# A nanobody against a YXWGXW repeat-containing protein

One arginine stands out on this target. It sits in a proline-rich loop, and the starting nanobody meets its positive charge with a cluster of acidic side chains. The target is a YXWGXW repeat-containing protein from Filimonas lacunae, and the binder is a single antibody domain (VHH) of 120 residues. All structures and binding outcomes here are computed, and none is measured.

Target sequence: MKTLWKSLTMMSIGALLLSSCASEVAVTEQPMAPVVVQTAPPYPGAVWIGGEWHPRGRQYYYVQPHYVRPRPSRTWQQGYWRSTPRGHVWQRGHWR

Starting nanobody: QVQLQESGGGLVQPGGSLRLSCAASGLTSDKYHMSWYRQAPGKERELVATTDEDGRFTQYADSVKGRFTISRDNAKNTVSLQMNSLKPEDTAVYYCNLLEKVRGDYESYWGQGTQVTVSS

Folding the sequences together gives this model.
Amino acid sequence: MKTLWKSLTMMSIGALLLSSCASEVAVTEQPMAPVVVQTAPPYPGAVWIGGEWHPRGRQYYYVQPHYVRPRPSRTWQQGYWRSTPRGHVWQRGHWR
Amino acid sequence: QVQLQESGGGLVQPGGSLRLSCAASGLTSDKYHMSWYRQAPGKERELVATTDEDGRFTQYADSVKGRFTISRDNAKNTVSLQMNSLKPEDTAVYYCNLLEKVRGDYESYWGQGTQVTVSS
Repeated sequence: MKTLWKSLTMMSIGALLLSSCASEVAVTEQPMAPVVVQTAPPYPGAVWIGGEWHPRGRQYYYVQPHYVRPRPSRTWQQGYWRSTPRGHVWQRGHWR
Repeated sequence: QVQLQESGGGLVQPGGSLRLSCAASGLTSDKYHMSWYRQAPGKERELVATTDEDGRFTQYADSVKGRFTISRDNAKNTVSLQMNSLKPEDTAVYYCNLLEKVRGDYESYWGQGTQVTVSS
């Protein structure tokens, strides 16, 4: 009884973790990003967000670079491709 | 799902004018950038003009400053590009783009493009 309950709890936690990991799309080859020339900032303090790859089904689609408003006391950390045994996964950018 | 409808492309003589329009439907946020890009044969797609996420600021490529004017109608979720003093170098497929901010992330949507040809 206790062991089955702990196993169900581990499966539930594992399912939560797998659901979080299962949202990660792995591709065998990194897709090519279109070239986008960075323009001058449209206003003081504008932050350049580099290109991002968003999952759609089993593939990634590209969100082009653009400027956004700064966030007080935060710095943008650009996303990157991370290698895993299953292939390449896009690590999303975030505010730090 | 955001969908974009473009209009206004065509053939025009050098020095002429065209007005492009793009209407967005299916938005779930009032925070979005609307932009025009263009791609000439054999060249990379380039930003032509954009509005910021509130529509308060505009930006232009250097090659079109003073000739092109982007405008945004927030009530209709429509962006227009007034193109004056057109040159053969402006010949390209023009694409409407929308970046919608959803839960702190941006989703990018593209129109199908409209051909602008400036030729004598």

Numbering runs sequentially along each chain, without an antibody numbering scheme. The arginine is the target's R69, and it forms salt bridges with D52, E53 and D54 in the binder's CDR2. The same binder loop reaches the target stretch from T39 to Y43, while CDR3 lies along strand residues from H54 to V68 and extends to the target's R92. Each variant is built on the best design so far, called the baseline, and compared with it.

## The acidic contacts and the central strands

The short version for E53D, F57R and D105E together: binding is predicted to be much worse. In the baseline, binder E53 pairs with target R69, binder F57 rests on target Y43, and binder D105 lies against target H54 while pairing with target R92. The variant has no reliable pose, so its new contacts are unknown. Both acidic swaps keep the charge but alter its reach, and arginine replaces a ring with a flexible cation. Any of these could be responsible, and the starting design remains the baseline.

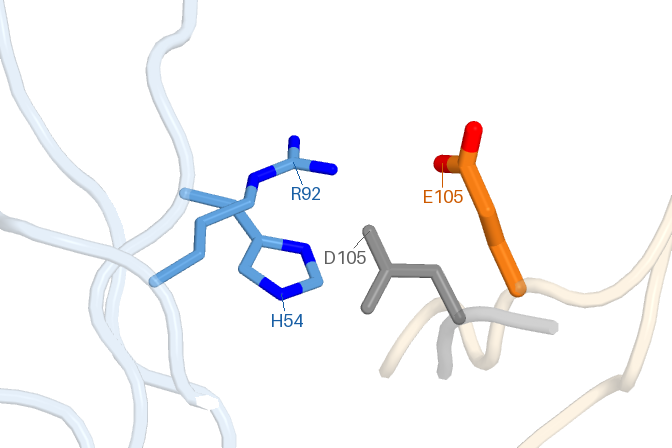
D105E near target H54 and R92, overlaid on the earlier pose, with the old side chain in gray, the new one in orange and target residues in blue. Here and below, any dashes link polar atoms that lie close in one sampled model; the discussion ignores those that don't recur across predictions.

The predicted binding call for D52A, Y106P and S108M is a large loss. Alanine gives up the salt bridge from binder D52 to target R69. Binder Y106 touches target H66 and V68 and makes a backbone hydrogen bond to H54, whereas proline has neither an aromatic ring nor a backbone NH. Methionine lacks the hydroxyl of binder S108, which sits on target V63 and hydrogen-bonds to Q64. No dependable pose emerges to separate these effects, and the mutations are dropped.

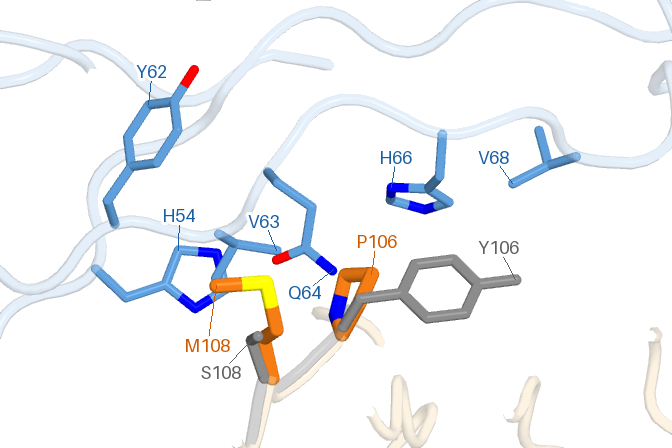
Y106P and S108M overlaid on the earlier pose, beside target H54, V63, Q64, H66 and V68.

Incorporating F57T, L99F and D105P is expected to reduce affinity sharply. Threonine offers target Y43 less surface than F57 does, and proline removes the charge that binder D105 presents to target R92. Binder L99 fits against target Q64 and H66, where a rigid phenyl ring may be too bulky. These are only possibilities, since the variant cannot be placed with confidence. The baseline stands.

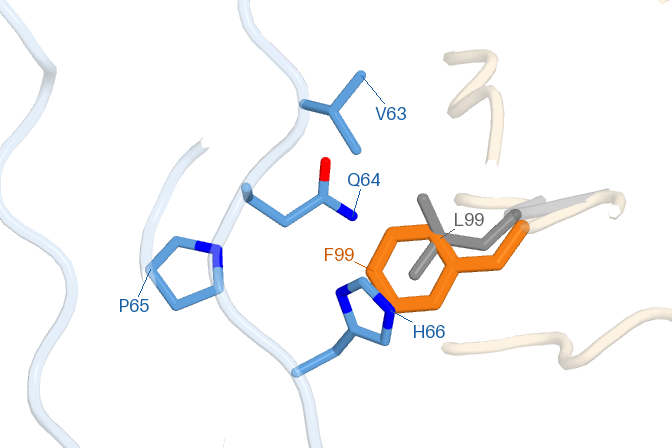
L99F overlaid on the earlier pose, next to target V63, Q64, P65 and H66.

## The proline-rich loops

D52F, F57Y and G104W yield a binder that is predicted to grip the target more firmly than the baseline. Binder position 52 trades its salt bridge with target R69 for packing against P42 and Y43. Binder Y57 keeps the old contact with target Y43, and W104 lies against target R71, where glycine had no steady contact. The pose shifts, bringing binder H33 into a hydrogen bond with the backbone of target Y67 and moving binder K101 away from the like charge of target R71.

Aromatic rings generally pack well on prolines, tyrosines and arginines, so the added ring surface plausibly suits these loops. No one mutation can claim the gain, and all three enter the baseline.

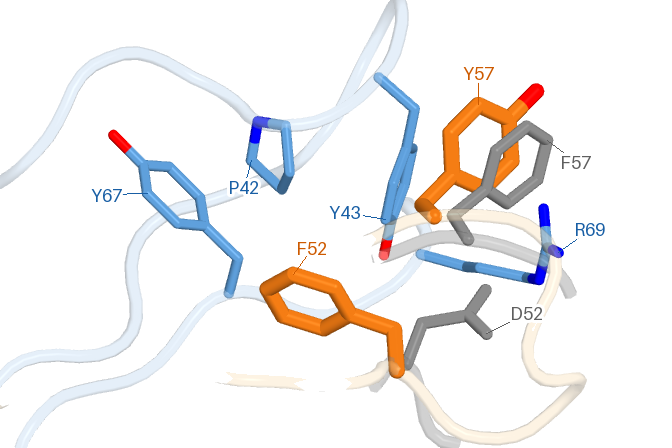
D52F and F57Y with target P42, Y43, Y67 and R69.

Computationally, the binder carrying H33S and R103D compares favorably with the baseline. Serine at CDR1 position 33 loses the hydrogen bond to the backbone of target Y67, and CDR3 position 103 has no steady target contact before or after. Direct contacts therefore do not explain the gain. Elsewhere, binder Y57 reaches target P44, and binder W104 adds packing on target P72 and a backbone hydrogen bond to W95. The loops may settle better, or a more negative binder may suit this arginine-rich surface. Both mutations are carried forward.

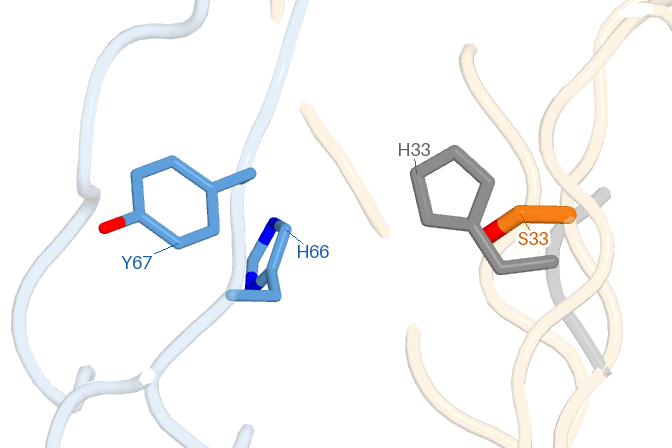
H33S beside target H66 and Y67.

The F52I, E53H and L99S form of the binder is predicted to hold the target far less tightly. Isoleucine replaces the flat ring that binder F52 sets against target P42 and Y43. Histidine removes the charge of binder E53, which by now only grazes target R69, and serine takes away most of the side chain that L99 rests on target H66. Lost packing is a reasonable suspect, but there is no trustworthy pose to check. The baseline is unchanged.

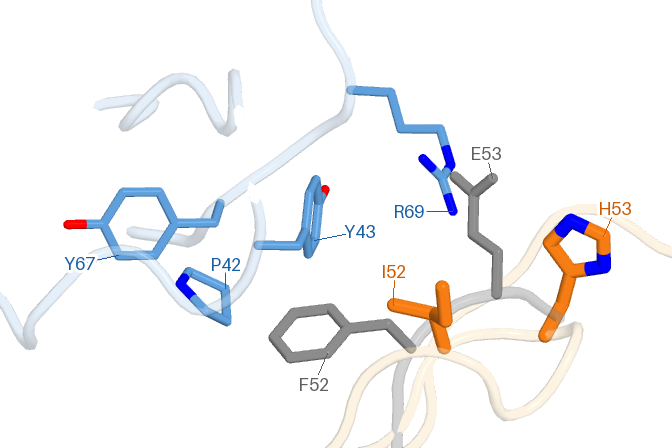
F52I and E53H overlaid on the earlier pose, with target P42, Y43, Y67 and R69.

## CDR3 and its neighbors across the site

The short version for N97L with Y106W: likely much worse binding. In the baseline, binder N97 hydrogen-bonds to target Q64 and binder Y106 sits on target V68. The variant adopts a different pose, with L97 on target P41 and W106 on target Y43 and P44. Binder S108 loses its own hydrogen bond to target Q64, and binder Y57 leaves target P44. The new hydrophobic contacts apparently fail to repay the lost hold on the strands, and neither mutation is kept.

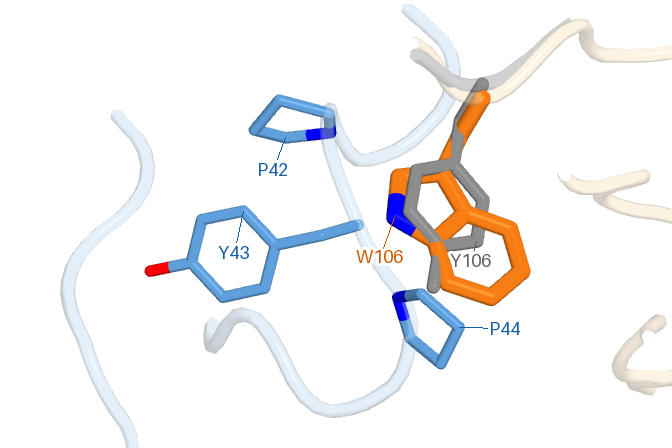
Y106W with target P42, Y43 and P44, the old binder overlaid on the new pose.

The computed binding call for Y57F and W104G, which restore two starting residues, is a loss. Binder F57 still touches target Y43 but no longer P44. Binder W104 covers target R71 and P72 and makes a backbone hydrogen bond to W95, while glycine merely brushes R71. Binder K101 again approaches the like charge of target R71, and regained packing of binder E44 on target V35 and binder Y106 on target H66 does not make up the difference. The tryptophan looks like the larger loss, although this pairing cannot prove it. Y57 and W104 stay.

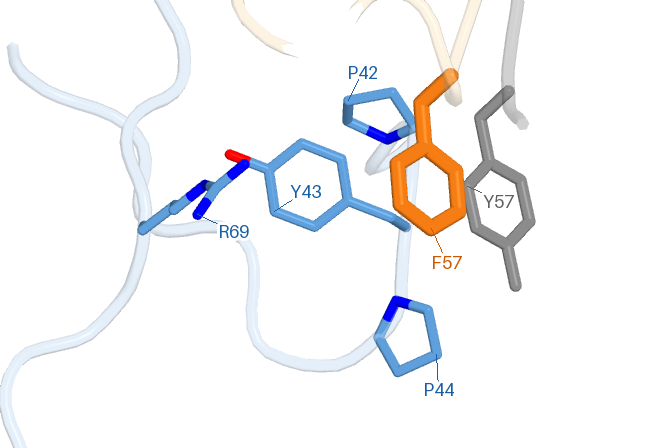
Y57F with target P42, Y43, P44 and R69.

Incorporating D105Q alone is predicted to reduce affinity greatly. Binder D105 forms a salt bridge with target R92, and glutamine is both neutral and longer. The variant has no reliable pose. With only one mutation, the effect belongs to this position, though charge and length are still confounded. The baseline keeps D105.

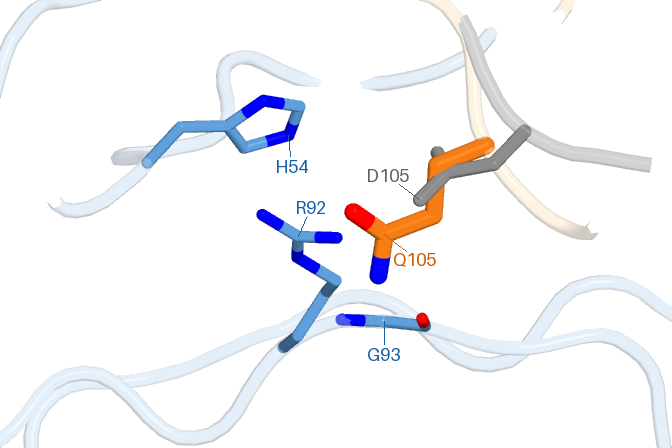
D105Q overlaid on the earlier pose, near target H54, R92 and G93.

F52W and Y106D yield a binder expected to grip much less firmly than the baseline. Tryptophan keeps binder position 52 aromatic but may be too large for the space beside target P42 and Y43. Aspartate puts a charge where binder Y106 covers the nonpolar target V68. No convincing pose is found, so either could be at fault, and both are set aside.

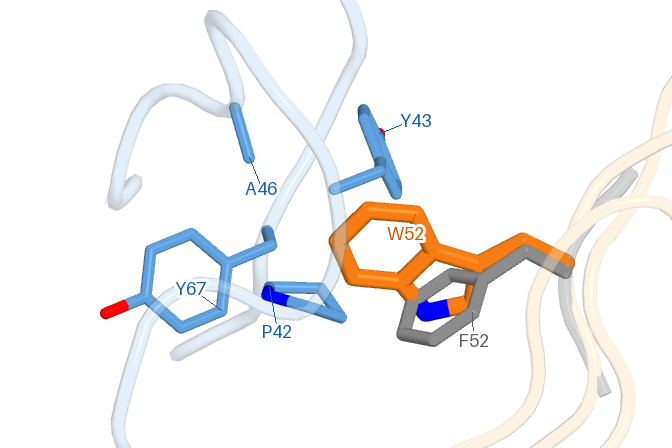
F52W overlaid on the earlier pose, among target P42, Y43, A46 and Y67.

Computationally, the binder carrying D105N compares very unfavorably with the baseline. Asparagine nearly matches aspartate in size and shape, but it cannot form the salt bridge with target R92, and again no pose is dependable. Together with D105Q, this suggests that the negative charge itself matters. The earlier D105E kept that charge but came with other mutations, so it leaves the question of length open. D105 stays.

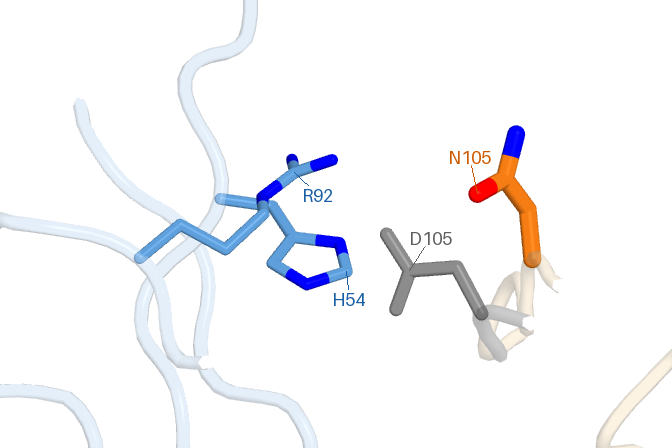
D105N overlaid on the earlier pose, near target H54 and R92.

## The patch from target T39 to Y43

The F52V, Q59V and D105T form of the binder grips far less tightly in the prediction. Binder Q59 hydrogen-bonds to target T39 and the backbone of A40 while lying on P42, and a valine side chain cannot make such bonds. Valine at binder position 52 also offers less surface to target P42 and Y43. The variant lacks a credible pose, but threonine removes the charge facing target R92, which may be enough to account for that. None of the three is kept.

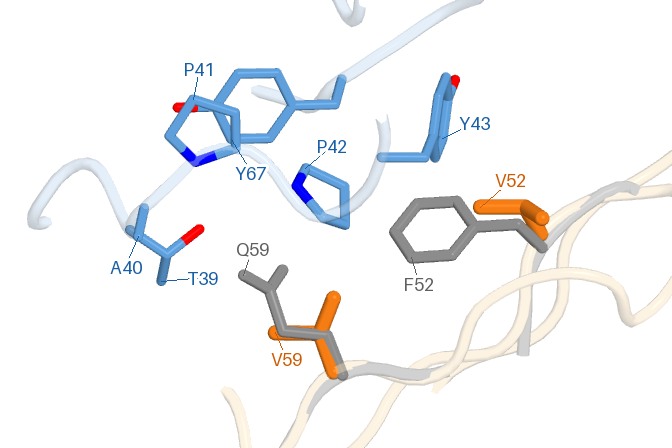
Q59V and F52V overlaid on the earlier pose, along target T39, A40, P42 and Y43.

The short version for F52L and D105A: much weaker predicted binding. Leucine keeps binder position 52 hydrophobic but presents no flat face to target P42 and Y43, and alanine cannot pair with target R92. No firm pose results. Since neutral replacements at 105 already fare badly alone, this variant says little about leucine. The baseline holds.

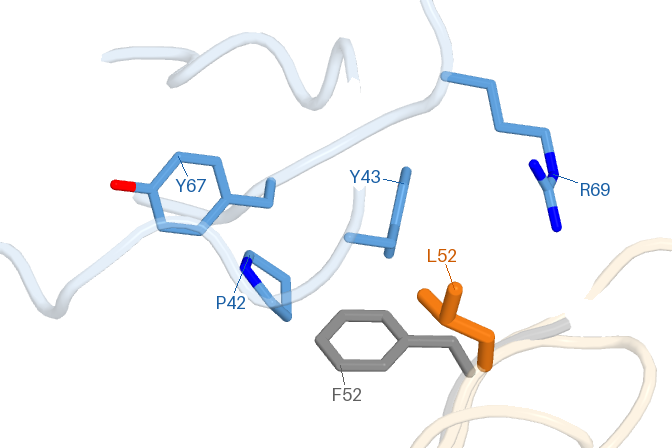
F52L overlaid on the earlier pose, with target P42, Y43, Y67 and R69.

The modelled binding call for F52L with Y106E is a large loss. Here binder D105 is intact, but the ring on target P42 and Y43 is gone, and glutamate replaces the tyrosine on target V68. Like aspartate before it, glutamate probably suits that nonpolar contact poorly. Without a reliable pose the two mutations cannot be told apart, and neither is retained.

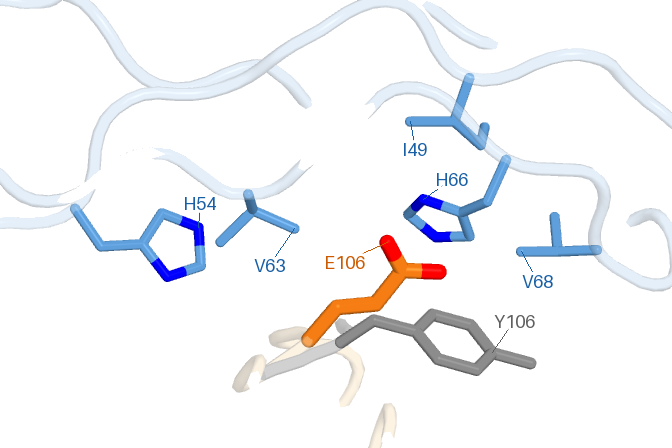
Y106E overlaid on the earlier pose, near target I49, H54, V63, H66 and V68.

Incorporating Q59W and N97S is expected to lower affinity substantially. Tryptophan could in principle pack on target P42, but it cannot reproduce the amide hydrogen bonds of binder Q59 to target T39 and A40. Serine is shorter than binder N97 and may fall short of target Q64. The modelled pose is too uncertain to confirm either idea, and both amides remain in the baseline.

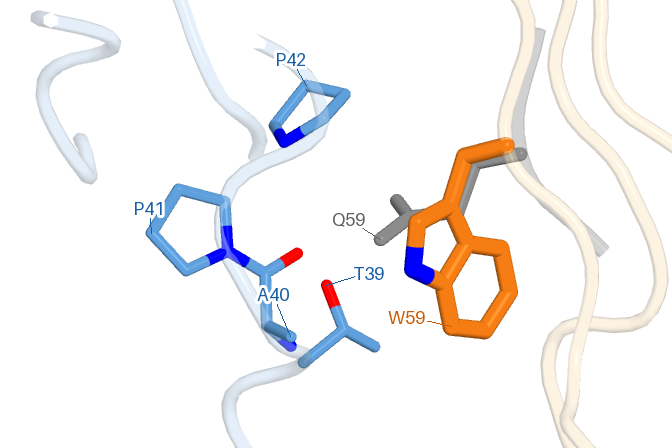
Q59W beside target T39, A40, P41 and P42.

## The surroundings of target R69

K101D yields a binder predicted to grip the target more firmly than the baseline. Binder K101 has no steady target contact, whereas D101 forms a salt bridge with target R69. Binder W104 and K31 also come to lie against that arginine, although K31 brings a like charge close to it. The charge reversal is the only mutation, and it most likely helps by turning an idle cation into a partner for R69. It is carried forward.

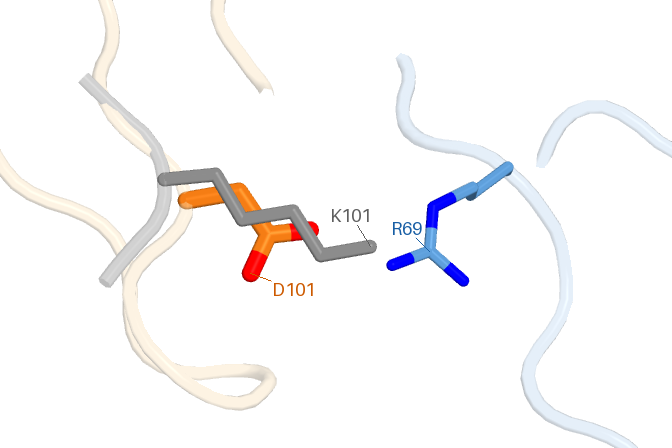
K101D with target R69.

## What the target wants

The best design overall carries H33S, D52F, F57Y, K101D, R103D and G104W. It is predicted to bind far better than the starting nanobody, and its modelled interface is confident.

Final nanobody: QVQLQESGGGLVQPGGSLRLSCAASGLTSDKYSMSWYRQAPGKERELVATTFEDGRYTQYADSVKGRFTISRDNAKNTVSLQMNSLKPEDTAVYYCNLLEDVDWDYESYWGQGTQVTVSS

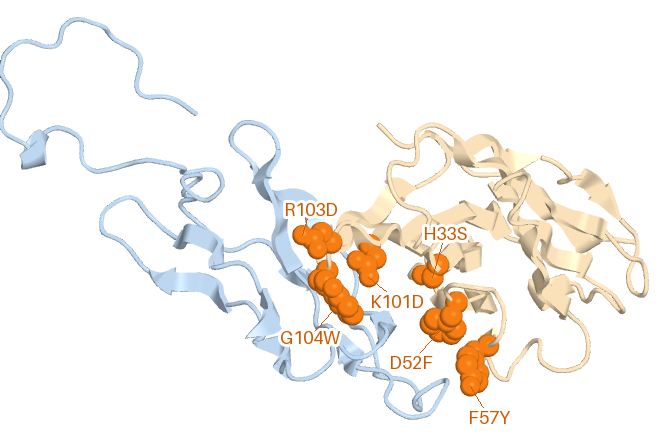
The whole final complex, with the target in pale blue, the binder in pale orange and the side chains that differ from the start as orange spheres.

The predictions favor acidic side chains facing the target's arginines, with binder D105 on R92 and binder D101 and E53 on R69. The evidence is clearest at 101 and 105, where single mutations isolate the effect.

They also favor aromatic packing, although here the evidence comes from combined mutations. Binder F52 and Y57 meet the target's P42 and Y43 patch, and W104 covers target R69 through P72 and W95. Binder Y106 sits among target I49, V68, W76 and W95, with L99 on target H66. Polar side chains complete the fit: binder Q59 bonds to target T39 and A40, binder Y37, N97 and S108 to target Q64, and binder E107 to target H54 and Y61.

Above all, the predictions argue against neutralizing binder position 105. More tentatively, they disfavor exchanging F52 for an aliphatic or larger side chain, putting an acid, proline or tryptophan at 106, stripping the ring from 104, and replacing the amides at 59 and 97.